# Interface variants of a minibinder against glycine cleavage system H protein

## The starting design

The starting design was a 64-residue minibinder modelled against the glycine cleavage system H protein from Nitrospirota.

Target sequence: MIPADLRYHKEHEWVRVNGKQATIGISHFAQDALGDIVFIDMPKSGTVVKAGQQIGEVESTKTTSTIYTPVSGTITQVNAGLKDHPEAVNSDPYGNGWMVVIDLSNDGEIDALMTPAQYEVFLAGQKH

Starting binder sequence: PMKVRNPEQQVERYIRLLARLRDRMRATPESDHADRRDVLRQMRRVLRSWEEFLEEEERRARRQ

The predicted pose of the binder on its target:
Amino acid sequence: MIPADLRYHKEHEWVRVNGKQATIGISHFAQDALGDIVFIDMPKSGTVVKAGQQIGEVESTKTTSTIYTPVSGTITQVNAGLKDHPEAVNSDPYGNGWMVVIDLSNDGEIDALMTPAQYEVFLAGQKH
Amino acid sequence: PMKVRNPEQQVERYIRLLARLRDRMRATPESDHADRRDVLRQMRRVLRSWEEFLEEEERRARRQ
């Protein structure tokens, strides 16, 4: 449940880096805790964001959760498929459940994110 | 992080979710049978969550 090619934030966002672009979503752990997702509200392409900034919200049947960006940059893509099919975040959180793509303005921020091994240890500490 | 709500706020949230799903159904062409079924399924899931919430509130009230 923790892909080896990603970096992870303490708020359970994942980051996939490809060159100067970062794709953002939420982890299997996060979507499992939320339950069935019915709406996802993300900002528009062109939005400039800073690491730690709230960029969106996820509405599940049980609760609302805030999405924070782990990295700074400009949002260049928003997953339009999640408007009609937000359940993709539940069924495929690391693939079709991606949320935004960011052109990185500070690629050094990637080094501050957890590796898969660090995230695994972090999750083990979250039980209680 | 998950938002914490009191029971009245949670009921209001269920109403808003159903209203958003109604709006999505209105925006979905009648010929798109798969997407309309998906909206109806999501409405049922919201209603099931609402029923479970009410049961929990009733249990909490009995303990008091």

The binder's N-terminal loop ran alongside target residues Thr63 to Thr66, held by backbone hydrogen bonds. Helix 1 reached from the target's Thr61 to Thr63 loop, across the strand residues Glu59, Val38 and Phe39, to Asp84. Helix 2 lay against the target's Asp36, Val38 and Thr61.

All structures here were predictions, and each binding outcome was computed from the modelled interface rather than measured. Each trial was compared with the parent sequence, meaning the best design up to that point.

## The surface around target Phe39

Trial 1 introduced R20M in helix 1, and predicted affinity fell. Binder Arg20 had rested against target Phe39 and formed a salt bridge with Asp41. Methionine is long and flexible but uncharged, so loss of the ion pair was a plausible cause, although the variant could not be placed reliably on the target.

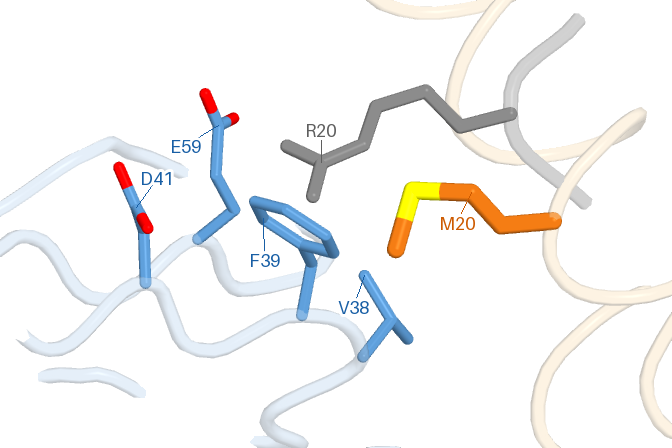
R20M near target Val38, Phe39, Asp41 and Glu59, with the old side chain in gray, the new one in orange and target residues in blue. Dashes in these pictures mark polar contacts in a single prediction; the text goes by what most predictions agree on, which may be fewer bonds.

In trial 2, R20D/Q42D/S49E was predicted to impair binding. Besides replacing Arg20, it altered helix 2, where Gln42 had touched target Val38 and Ser49 had hydrogen-bonded to the backbone of target Thr61. The added carboxylates may have been repelled by an already acidic surface. No dependable model of the complex emerged, and the effects of the three changes could not be separated.

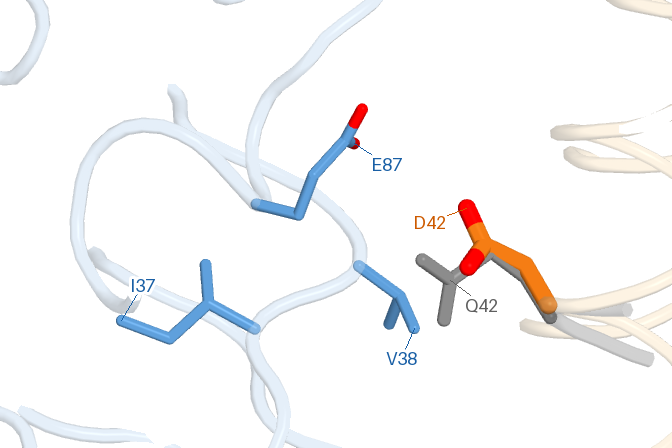
Q42D beside target Ile37, Val38 and Glu87.

The L21Y variant of trial 3 was predicted to bind more weakly. Leu21, on helix 1, had made a nonpolar contact with target Phe39. The position of the tyrosine was uncertain, but its larger ring and polar hydroxyl may have fitted that space poorly.

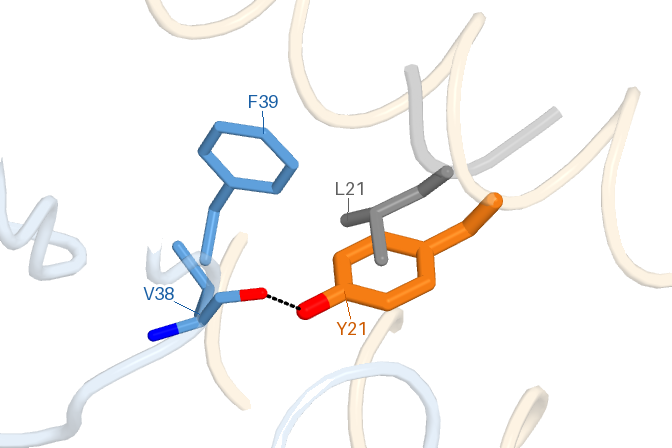
L21Y next to target Val38 and Phe39.

Trial 4 tested R20V, which was predicted to be deleterious. Short, branched valine could not reproduce the arginine's salt bridge to target Asp41 and would probably reach Phe39 less easily. The modelled complex was too uncertain to confirm this.

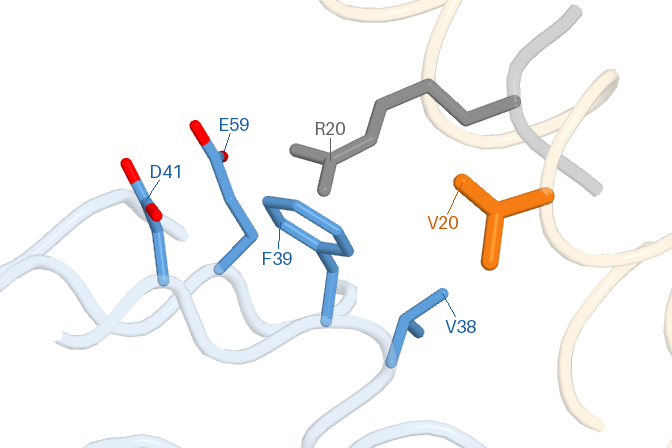
R20V with target Val38, Phe39, Asp41 and Glu59.

## Along helix 1, from target Lys62 to Asp84

With Q10F in trial 5, predicted affinity dropped. Binder Gln10 had hydrogen-bonded to the backbone of target Lys62, which a phenylalanine side chain cannot do. No clear binding mode was obtained, but the result suggested that this loop favors a polar partner at position 10.

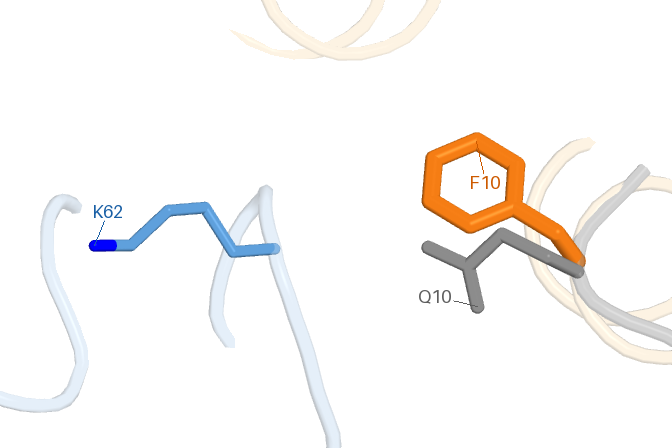
Q10F near target Lys62, with the variant laid onto the parent's pose.

L17N, in trial 6, was predicted to destabilize the complex. Binder Leu17 had nestled against target Val38, Phe39 and Glu59. Asparagine, whose contacts could not be established, probably offered too little nonpolar surface to this patch, and its amide would be costly to bury.

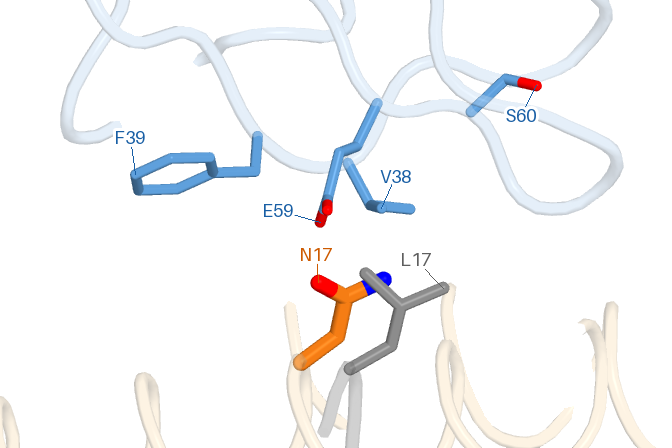
L17N among target Val38, Phe39, Glu59 and Ser60.

Trial 7 introduced R24K, and predicted affinity rose sharply. Binder Arg24 had leaned on target Asp84 and hydrogen-bonded to its backbone. Lysine kept the hydrogen bond and the positive charge, without the packing contact in this model. Its compact ammonium group may suit the backbone there better than a broad guanidinium, but the contacts did not explain so large a gain. R24K was carried forward.

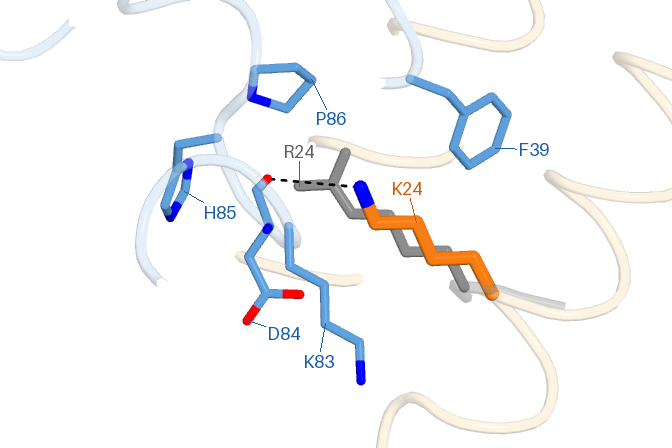
R24K beside target Phe39 and Lys83 to Pro86.

Against this new parent sequence, R20I in trial 8 was predicted to impair binding severely. The variant had no well-defined placement. Isoleucine could in principle replace some of the arginine's contact with target Phe39 but not its pairing with Asp41, again suggesting that hydrophobicity alone was insufficient here.

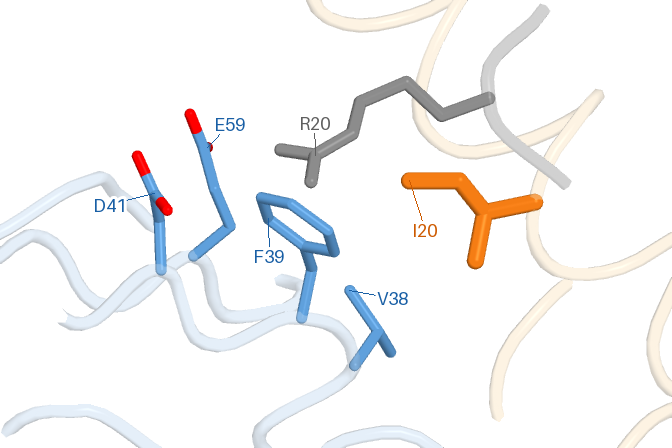
R20I facing target Val38, Phe39, Asp41 and Glu59.

The L17H variant of trial 9 was predicted to bind far more weakly. A flat, polar imidazole replaced the leucine that had covered target Val38 and Phe39. Although no trustworthy arrangement was found, the outcome agreed with L17N in pointing to a need for nonpolar packing.

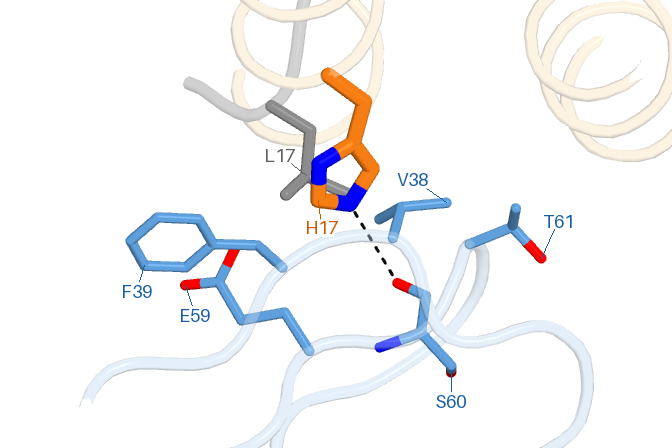
L17H with target Val38, Phe39 and Glu59 to Thr61.

## The target loop around Thr61

In trial 10, R13D caused a large fall in predicted affinity. Arg13, on helix 1, had formed a salt bridge with target Glu59, hydrogen-bonded to the backbone of Ser60, Thr61 and Lys62, and lain against Lys62 and Thr63. The variant's geometry was unresolved, but aspartate cannot donate those bonds and would probably repel Glu59.

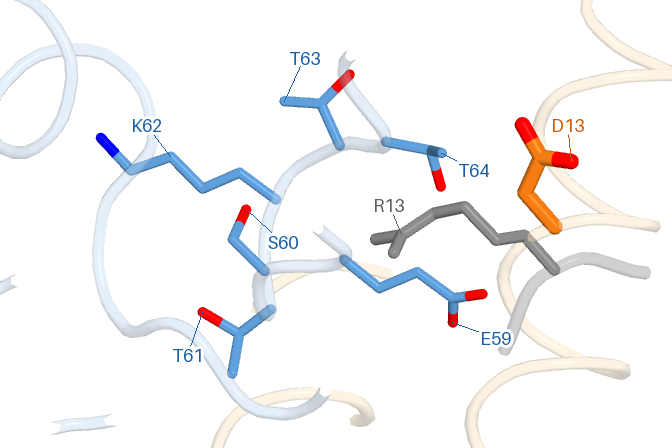
R13D at the target segment from Glu59 to Thr64.

R13N, in trial 11, was predicted to weaken binding. Of the arginine's contacts, asparagine retained only hydrogen bonding to the target's Thr61 backbone. Elsewhere, binder Gln10 and Leu17 gained contacts with target Thr61 and binder Arg20 paired with target Glu59, while binder Pro1 lost its hold on target Thr66 and Tyr68. Asparagine was probably too short to engage the whole loop.

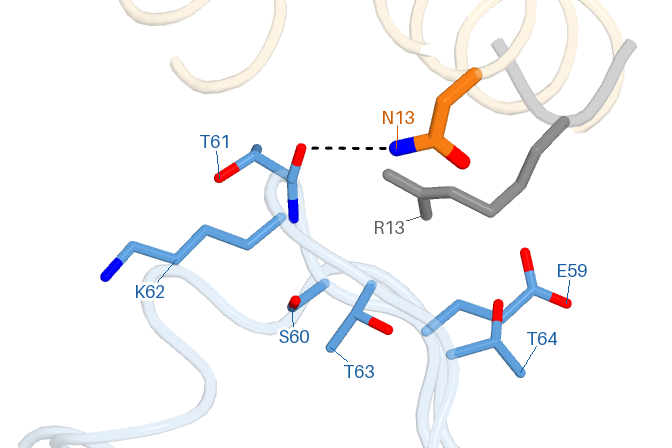
R13N alongside target residues Glu59 to Thr64.

## Helix 2 and its target neighbors

Trial 12 tested V46W, which was predicted to be strongly deleterious. Binder Val46 had only grazed target Val38 and Thr61. The tryptophan variant could not be positioned with confidence, and its bulky indole may have crowded the interface. A light contact does not necessarily mean there is room to fill.

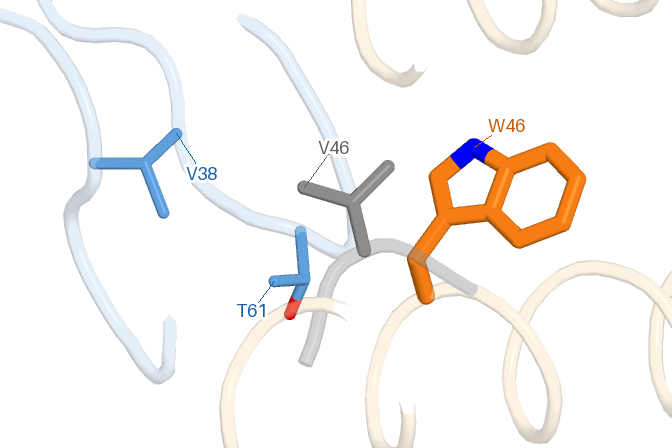
V46W near target Val38 and Thr61.

In trial 13, D35L was predicted to stabilize the complex. Binder Asp35 had placed a negative charge close to target Asp84, whereas leucine packed against that residue. Relief of the repulsion, the new contact or both could account for the gain. D35L joined R24K in the parent sequence.

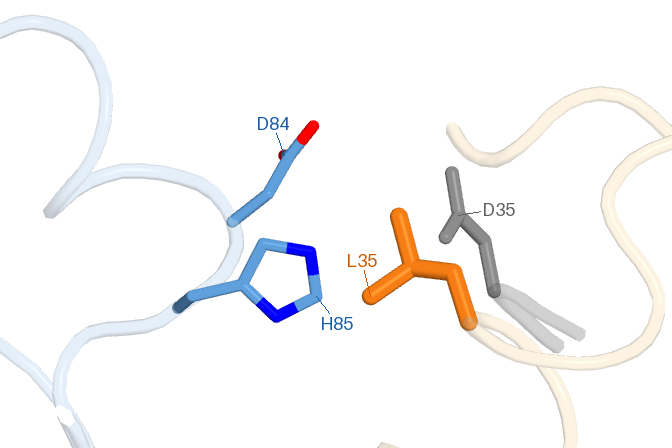
D35L beside target Asp84 and His85.

## Contacts around target Glu59 and Thr63

Trial 14 combined R5Y/R13Y/R45L and was predicted to improve binding. In the binder's N-terminal loop, Tyr5 rested on target Thr63, where Arg5 had hydrogen-bonded to Thr64. Binder Tyr13 gave up the salt bridge to target Glu59 but still lay against Lys62 and Thr63, and it hydrogen-bonded to the backbone of Ser60 and Thr63. On helix 2, Leu45 stayed in contact with target Asp36 without the former salt bridge.

Elsewhere, binder Leu17 reached target Thr61 and binder Arg20 paired with target Glu59, while binder Lys3 lost its salt bridge to target Glu57 and binder Lys24 lost a packing contact with target Asp84. Better packing around the loop may have outweighed the lost ion pairs, but no single change could be credited. All three were carried forward.

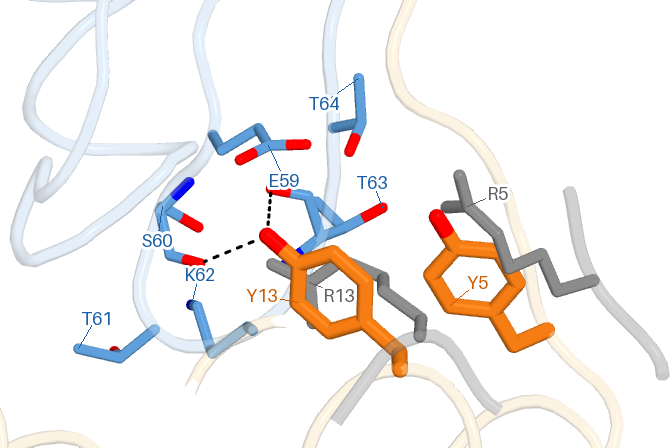
R13Y and R5Y around target residues Glu59 to Thr64.

With Y13I in trial 15, predicted affinity fell steeply. Isoleucine made no persistent contact with the target, so the tyrosine's hydrogen bonds and packing both disappeared. Binder Tyr5 and Leu17 also lost touch with target Thr63 and Thr61, respectively, and new contacts from binder Lys3, Lys24 and Gln42 evidently did not compensate. Position 13 appeared to need both reach and a hydrogen-bonding group.

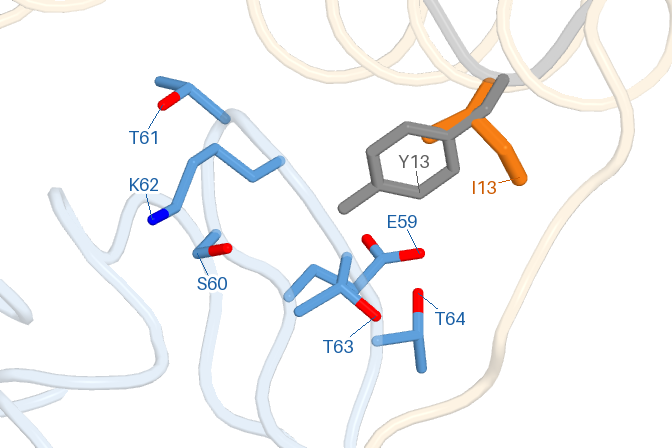
Y13I at the target segment from Glu59 to Thr64.

R20E, in trial 16, was predicted to destabilize the complex greatly. Glutamate still touched target Phe39, but the salt bridges to Asp41 and Glu59 were gone, and its negative charge sat near Glu59. This supported the inference that positive charge was what the other replacements at position 20 had lacked.

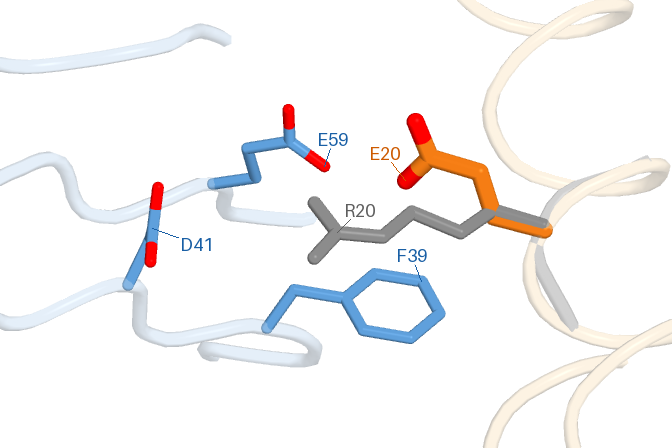
R20E with target Phe39, Asp41 and Glu59.

Trial 17 introduced Y13H, which was predicted to be about neutral. Like tyrosine, histidine hydrogen-bonded to the backbone of target Ser60 and Thr63 and lay against Lys62 and Thr63, suggesting that either polar ring could serve. Binder Tyr5 gained a hydrogen bond to target Thr64, while binder Ser49 lost its bond to the target's Thr61 backbone. The parent sequence kept Tyr13.

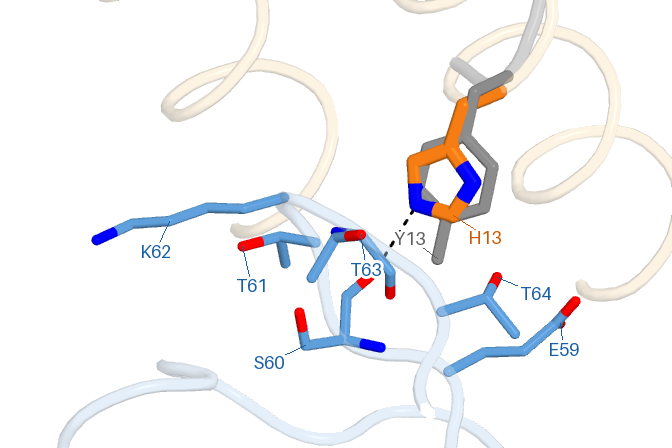
Y13H alongside target residues Glu59 to Thr64.

## The interface as a whole

The best design was that of trial 14, which carried R5Y/R13Y/R24K/D35L/R45L and was predicted to bind far more tightly than the starting design.

Final binder sequence: PMKVYNPEQQVEYYIRLLARLRDKMRATPESDHALRRDVLRQMRLVLRSWEEFLEEEERRARRQ

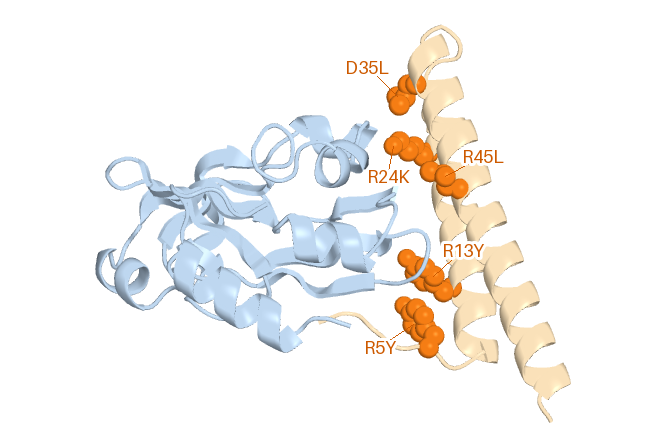
The whole final complex, with the target in pale blue, the binder in pale orange and the side chains that differ from the start as orange spheres.

The predictions favored an interface carried mainly by binder helix 1. Position 20 did best with arginine, which could lie on target Phe39 while pairing with Asp41 and Glu59. Leucine was preferred at positions 17 and 21, over the target's Val38 and Phe39 patch, and lysine at position 24, near the backbone of target Lys83 and Asp84. Facing the target's Ser60 to Thr63 segment, the models favored hydrogen-bond donors with enough reach: glutamine at position 10 and, in the final background, tyrosine or histidine at position 13. Outside helix 1, leucine was preferred to aspartate at position 35, while Tyr5 and Leu45 were supported only as part of a combination.

The predictions argued against acidic side chains near the target's carboxylates, loss of positive charge at position 20, polar residues at 17, short or purely nonpolar residues at 13, and the bulky aromatics tried at 10, 21 and 46.